How does an antibody grip a surface where charged side chains are interspersed with greasy ones? This site on a bacterial DUF1579 domain-containing protein mixes lysines and glutamates with leucine, valine, proline and tryptophan, spread across strands and loops.

The target sequence is: MTTNRMSRLEVFIGTWNTTGEVLETEDAPATTLSATDTYRWLPGRHFMLHDVDARFGQSPTRSMEIVGYDRASRKYVARSYDDQGGTEMLEVALRGKNWTITGDVVRFKGKFSADNNQLTGLWELKGKKVGWQPWIKLRLERA

The starting antibody Fv is: VH: QVQLQQSGAELVKPGASVKLSCKASGYDFTDGQMNWVRQRPEQGLEWIGWINPFIDDTQYNEKFKGKATLTTDTSSSTAYMQLSRLTSEDSAVYFCARFSKKEGTAYWGQGTLVTVSA VL: DIVMTQSPATLSVTPGDRVSLSCRASQSVGENLHWYQQKSHESPRLLIKYATELDSGIPSRFSGSGSGSDFTLSINSVEPEDVGVYYCQNNYNSLLTFGAGTKLELK

Predicted structure:
Amino acid sequence: MTTNRMSRLEVFIGTWNTTGEVLETEDAPATTLSATDTYRWLPGRHFMLHDVDARFGQSPTRSMEIVGYDRASRKYVARSYDDQGGTEMLEVALRGKNWTITGDVVRFKGKFSADNNQLTGLWELKGKKVGWQPWIKLRLERA
Amino acid sequence: QVQLQQSGAELVKPGASVKLSCKASGYDFTDGQMNWVRQRPEQGLEWIGWINPFIDDTQYNEKFKGKATLTTDTSSSTAYMQLSRLTSEDSAVYFCARFSKKEGTAYWGQGTLVTVSA
Amino acid sequence: DIVMTQSPATLSVTPGDRVSLSCRASQSVGENLHWYQQKSHESPRLLIKYATELDSGIPSRFSGSGSGSDFTLSINSVEPEDVGVYYCQNNYNSLLTFGAGTKLELK
């Protein structure tokens, strides 16, 4: 009965202006984040591409994620590729207005505004000494 | 200077509910979690839960799920804890507390005495 | 859930004594372990953060040691004003637990 499971993610499609406050961790001082986050469908609408053009303080960062639905596990999966050759596989979920991302050492909990023009959320980072800790206070506003 | 100012003492009947407040000042209220801690007479400290005001995320000690409900009002920098279906076992001092890596220390409110008496 | 076990439950001392208070976690908490002092009718006061770091304004006679699952609070030379209850607390993975406390009292 369910059509394309990826169609639930239509709310992301477009360009977002992102601001964030990066909190101090055991490995890094506090800083700011600004970014342009662009989501679009790949041909066939089975995958969503997330293009990240960010700046942490003065340091530019580019990355991409590909989000798809994995039928075997019945989960949405994001595969992330950064500009240092790093990769990460993350579980993602949208339940109502709630967007979550779960990885081994990073996780995110956020919520869309009623009109879907804002996403506000918190990244947490798993530290070796302290375990999970707040990391990035994040706000995306639709451009 | 960080300060946590808690609401005054409460005298309530069994079965009632009470809502305690903790007003924060001297820091960005949305930076990190606000914790709540119970101390019953002549007993130790028990963590109730925390709330992150930035996203309204909560975590509860399992013992207090269904008993305590944590909320915030970010416009007034105030955290709230509602305690429901009160019994004599809920008579205690209740603290709010902030544990901050940014400020490098911990801050406690002065405590609110709740007395549940028939 | 992580269980914090403190010993002894009560410690009777004479001013000038060197004392050690024990806190054991049921599983590793890294260095996410803090020590508090609570005097009668007061809010708890942070003494030691992250197992070994003395909080601002705390007398140097206090020190902390340990990591992982076994932790110690030491008082080099007990003063009469040190009477109170001492709690260890962890918030590893943002899940907070307190030990039952060690009551320090004068003989």

All structures and binding outcomes here are computed rather than measured, and they could be mistaken. Antibody residues are marked HC (heavy chain) or LC (light chain) and numbered sequentially along each chain; unmarked residues are the target's. Each mutant is built on, and compared with, the best design so far, called the baseline.

## LC position 92

Is changing LC tyrosine 92 to threonine positive, negative or neutral for affinity? Strongly negative, the prediction says. In CDR-L3, the tyrosine lies against Lys129, Val130 and Gly131, whereas threonine finds no lasting contact. Neighbouring LC Asn93 also loses its hydrogen bonds to the target backbone, although HC Lys101 gains contact with Val130. The ring may therefore help position its neighbour.

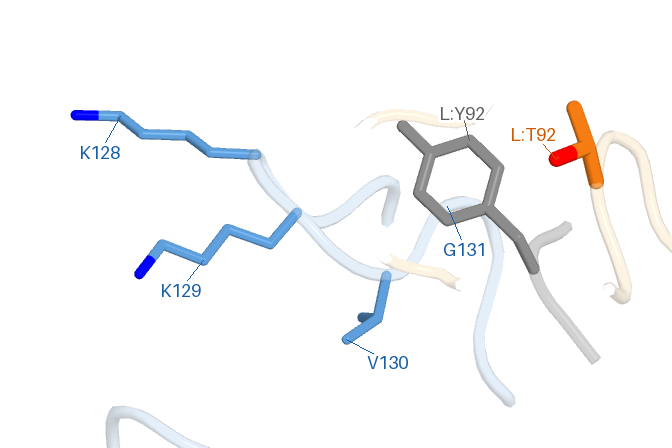
LC tyrosine 92 to threonine beside Lys128 through Gly131, with the old side chain gray, the new one orange and target residues blue. These views use one predicted model apiece and draw its polar contacts as dashes; the discussion ignores those that don't recur across predictions.

## HC positions 33 and 52

If we changed HC glutamine 33 to leucine and HC asparagine 52 to serine, would binding suffer? Yes, predicted binding would suffer badly. HC Gln33 in CDR-H1 only grazes Glu124 and Pro134, and HC Asn52 in CDR-H2 only grazes Leu122. Yet the mutant cannot be placed reliably on the target, which such faint contacts do not explain.

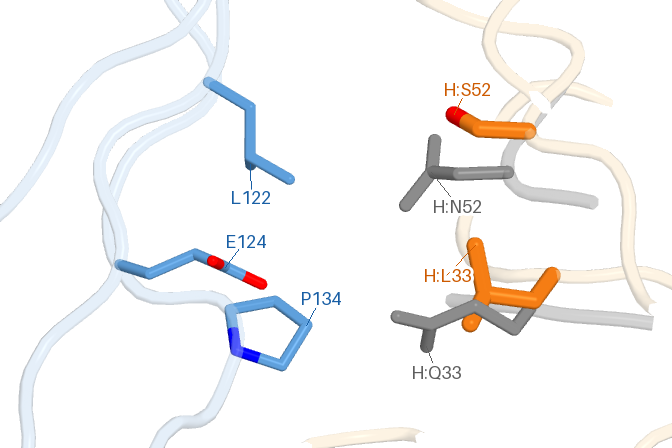
HC glutamine 33 to leucine and HC asparagine 52 to serine, with Leu122, Glu124 and Pro134.

## HC position 54

What is the expected outcome of changing HC phenylalanine 54 to tryptophan? Probably improved binding. In CDR-H2, phenylalanine rests on the strand residues Thr120, Gly121, Lys137 and Leu138. Tryptophan covers the same patch, reaches Leu122 and hydrogen-bonds to the Gly121 backbone, while HC Ile55 gains contact with Thr120. The likely advantage is a broader ring with an NH donor that phenylalanine lacks. This mutant becomes the baseline.

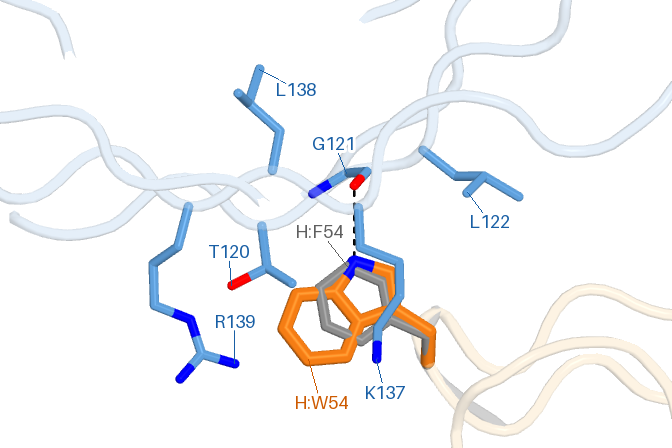
HC phenylalanine 54 to tryptophan, with Thr120 through Leu122 and Lys137 through Arg139.

## HC position 31 and LC position 94

Does changing HC aspartate 31 to serine and LC serine 94 to glycine cost us anything? Yes, a great deal of predicted binding. In CDR-H1, serine cannot replace the aspartate's salt bridge to Lys137, though it removes a like charge near Glu21. In CDR-L3, the hydrogen bonds from LC positions 93 and 94 to the target backbone disappear, perhaps because glycine loosens the loop. Either change could be responsible.

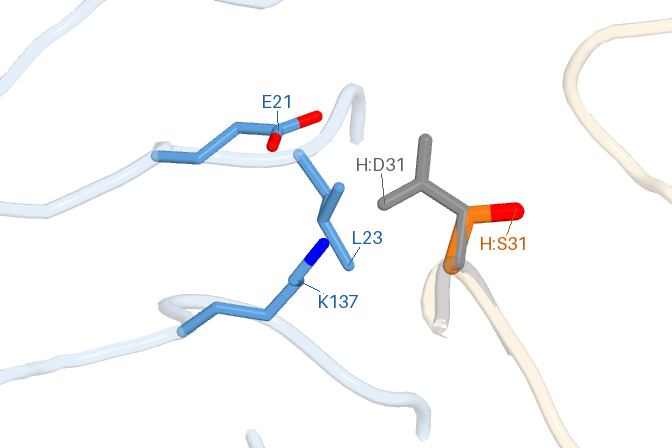
HC aspartate 31 to serine, with Glu21, Leu23 and Lys137.

## LC position 93

How does changing LC asparagine 93 to leucine rate for affinity? Negative, according to the prediction. The asparagine leans on Trp132 and hydrogen-bonds to the backbones of Val130 and Trp132. Leucine keeps none of this, and a new hydrogen bond from LC Ser94 to Arg107 apparently fails to compensate. Since even the backbone-to-backbone bond goes, the side chain probably influences how CDR-L3 sits.

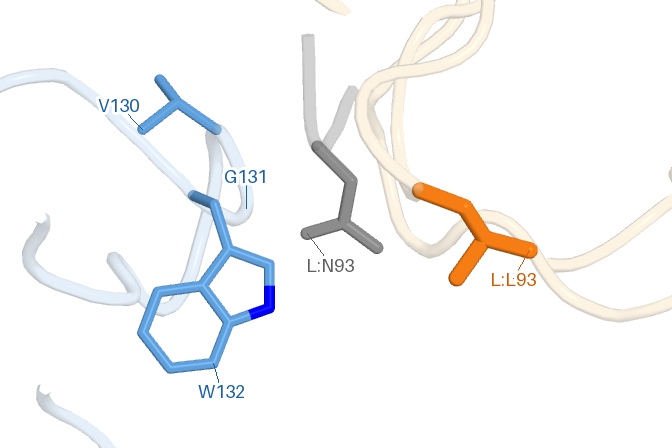
LC asparagine 93 to leucine, with Val130, Gly131 and Trp132.

## HC position 57 and LC position 92

Would binding suffer if we changed HC aspartate 57 to glutamate and LC tyrosine 92 to asparagine? Yes, modelled binding falls sharply. The longer acid in CDR-H2 keeps the salt bridge to Lys109 but approaches the like charge of Glu124. LC Asn92 merely brushes Gly131 and Trp132, and LC Asn93 loses its backbone bond to Val130. This echoes the earlier removal of the tyrosine, though the glutamate may contribute.

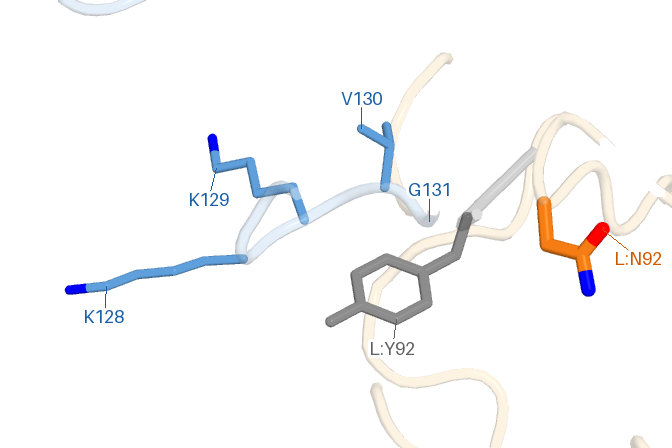
LC tyrosine 92 to asparagine, with Lys128 through Gly131.

## HC position 30

What should we expect from changing HC threonine 30 to valine? Much weaker predicted binding. Valine is similar in shape but lacks the hydroxyl, and this CDR-H1 position loses its hydrogen bond to Lys137. The salt bridge from HC Asp28 to that lysine also goes, as does some packing on Leu122 and Lys129. The hydroxyl plausibly holds Lys137 where nearby acids can reach it.

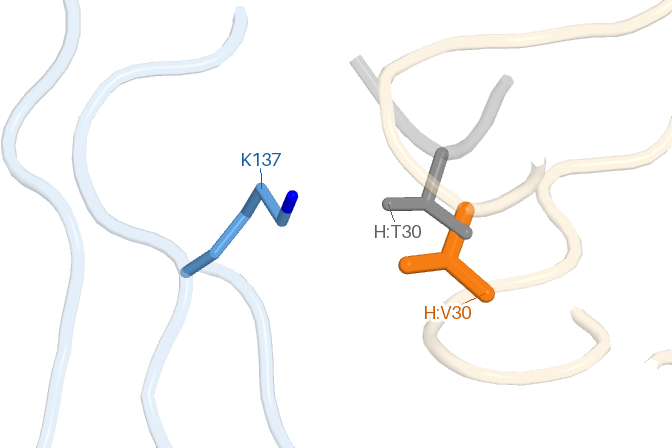
HC threonine 30 to valine, with Lys137.

## HC position 101 and LC position 93

Is there a cost to changing HC lysine 101 to tyrosine and LC asparagine 93 to aspartate? No, the pair gains predicted binding. In CDR-H3, the lysine hardly reaches Glu24 and Gln133, whereas tyrosine settles against Val130, Gln133 and Pro134. LC Asp93 keeps the hydrogen bonds to the target backbone but gives up packing on Trp132. The new ring contacts are a plausible source of the gain, although neither change is tested alone. Both enter the baseline.

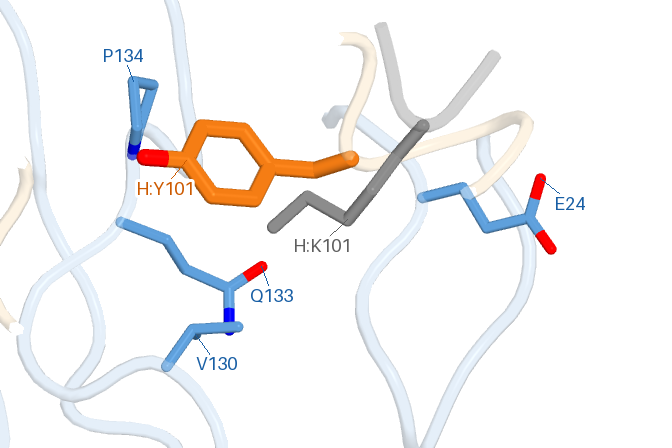
HC lysine 101 to tyrosine, with Glu24, Val130, Gln133 and Pro134.

## HC position 52 and LC position 94

Is changing HC asparagine 52 to phenylalanine and LC serine 94 to aspartate positive, negative or neutral? Most likely negative for predicted affinity. Both positions have only glancing contacts in the baseline; now phenylalanine presses on Leu122 and Pro134, and aspartate forms a salt bridge with Arg107. However, HC Trp54 loses Leu122, LC Tyr92 loses Val130, and HC Tyr101 trades Gln133 for Thr25 and Glu26. The new contacts seem to come at the expense of better ones.

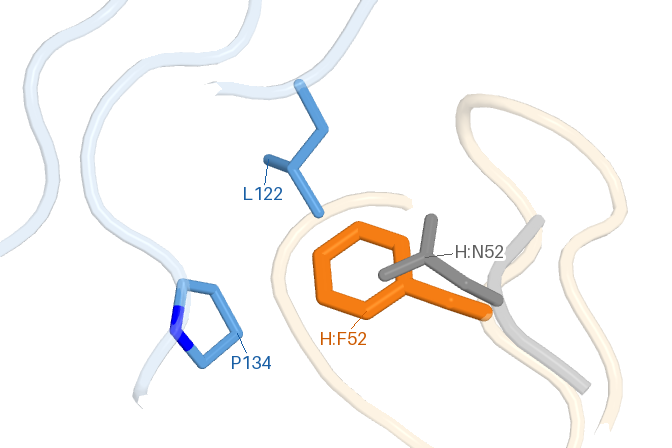
HC asparagine 52 to phenylalanine, with Leu122 and Pro134.

## LC positions 92 and 93

If we changed LC tyrosine 92 to lysine and LC aspartate 93 to methionine, would binding suffer? Yes, the predicted loss is severe. No trustworthy bound arrangement emerges, so the new contacts are unknown. The changes remove the ring that covers Lys129 through Gly131 and make CDR-L3 more positive, which may be unwelcome beside a lysine-rich target loop.

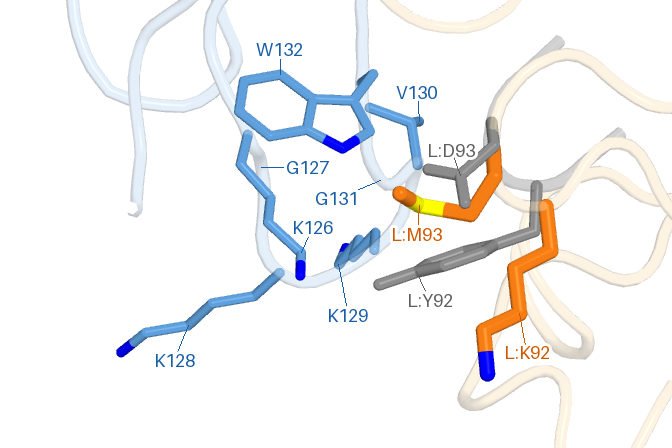
LC tyrosine 92 to lysine and LC aspartate 93 to methionine, overlaid on the baseline's pose beside Lys126 through Trp132.

## Prolines in CDR-L3

What is the expected result of changing LC tyrosine 92 to proline and LC aspartate 93 to proline? Probably greatly diminished binding. LC Pro92 has no stable contact, and LC Pro93 touches Gly131 and Trp132 without the former hydrogen bonds. Proline has no backbone NH and restricts loop shape, so it likely suits this backbone pairing poorly.

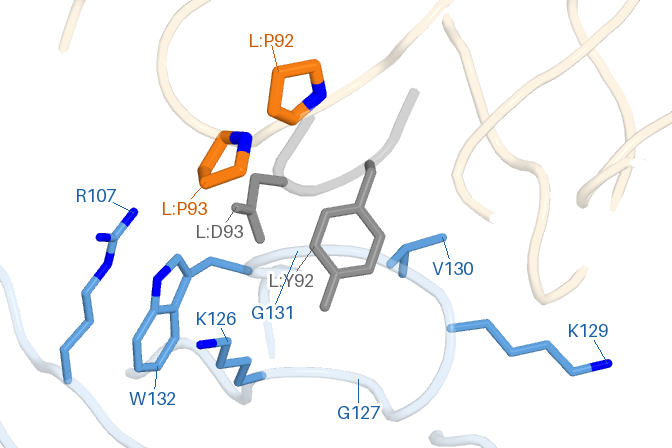
LC tyrosine 92 to proline and LC aspartate 93 to proline, with Arg107 and Lys129 through Trp132.

## LC position 50

Does changing LC tyrosine 50 to glutamate cost us anything? Yes, computed binding drops. The CDR-L2 tyrosine lies against Lys129 and Val130, which glutamate scarcely reaches. LC Glu31 and LC Asn32 pick up packing there, but LC Tyr92 loses Gly131. Even beside a lysine, a ring seems more useful here than another negative charge.

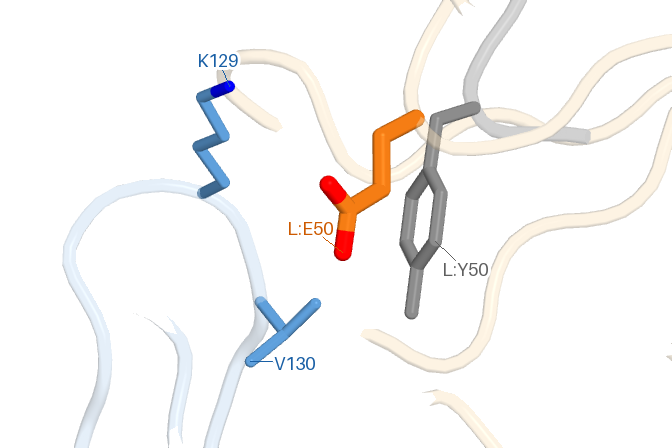
LC tyrosine 50 to glutamate, with Lys129 and Val130.

## HC position 54 and LC position 31

How does changing HC tryptophan 54 to serine and LC glutamate 31 to aspartate rate for affinity? Strongly negative in the prediction, with no dependable placement on the target. Serine is presumably too small to cover Thr120, Leu122 and Lys137, and the shorter acid in CDR-L1 may struggle to keep the salt bridge to Lys129. Their effects cannot be separated.

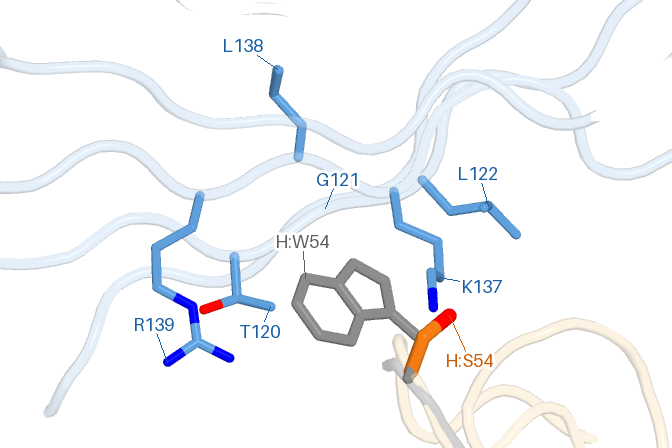
HC tryptophan 54 to serine, overlaid on the baseline's pose beside Thr120 through Leu122 and Lys137 through Arg139.

## HC positions 30 and 101

Would binding suffer on changing HC threonine 30 to glutamine and HC tyrosine 101 to leucine? Yes, it is expected to suffer heavily. Glutamine, though polar, loses the hydrogen bond to Lys137, suggesting that geometry matters too. Leucine contacts Thr25 and Glu26 instead of Val130, Gln133 and Pro134. Both changes may contribute.

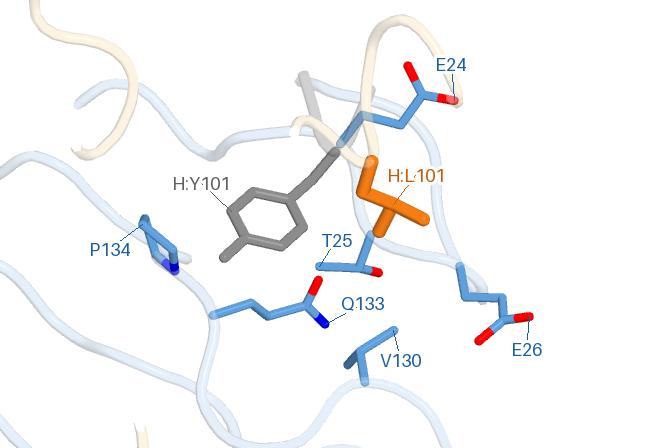
HC tyrosine 101 to leucine, with Glu24 through Glu26, Val130, Gln133 and Pro134.

## HC position 101 and LC position 31

What outcome is expected from changing HC tyrosine 101 to glutamate and LC glutamate 31 to histidine? Probably far weaker binding. HC Glu101 only skims Val130 and Gln133 and misses Pro134, while LC His31 touches Lys129 without the salt bridge. Losing ring packing and a charge pair together likely accounts for the decline.

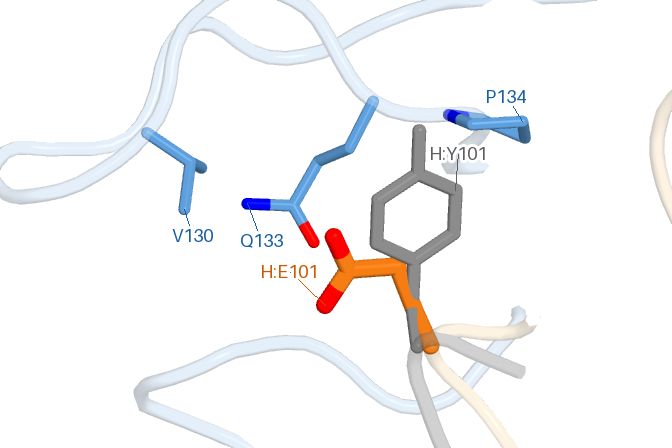
HC tyrosine 101 to glutamate, with Val130, Gln133 and Pro134.

## The resulting design

Which design comes out best? It carries HC phenylalanine 54 to tryptophan, HC lysine 101 to tyrosine and LC asparagine 93 to aspartate. It is predicted to bind better than the start, with a confidently modelled interface.

Its sequence is: VH: QVQLQQSGAELVKPGASVKLSCKASGYDFTDGQMNWVRQRPEQGLEWIGWINPWIDDTQYNEKFKGKATLTTDTSSSTAYMQLSRLTSEDSAVYFCARFSYKEGTAYWGQGTLVTVSA VL: DIVMTQSPATLSVTPGDRVSLSCRASQSVGENLHWYQQKSHESPRLLIKYATELDSGIPSRFSGSGSGSDFTLSINSVEPEDVGVYYCQNNYDSLLTFGAGTKLELK

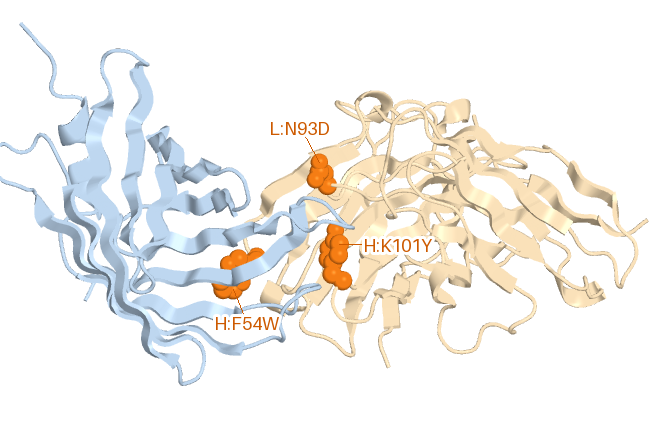
The whole final complex, with the target pale blue, the antibody pale orange and the changed side chains as orange spheres.

What does this target want from a binder? The predictions favor aromatic rings: tryptophan at HC 54 over the strands, tyrosine at HC 101 against Val130, Gln133 and Pro134, and tyrosines at LC 50 and LC 92 around Lys129 and Val130. They also favor asparagine or aspartate at LC 93 for bonding to the target backbone, and partners for the lysines: HC Asp28, HC Thr30 and HC Asp31 for Lys137, HC Asp57 for Lys109, and LC Glu31 and LC Glu53 for Lys129. The case for those acids rests on contacts and paired changes only.

The predictions argue against replacing the rings with small or charged side chains, removing the hydroxyl at HC 30, putting leucine or proline into the bonded stretch of CDR-L3, and adding contacts that displace established ones.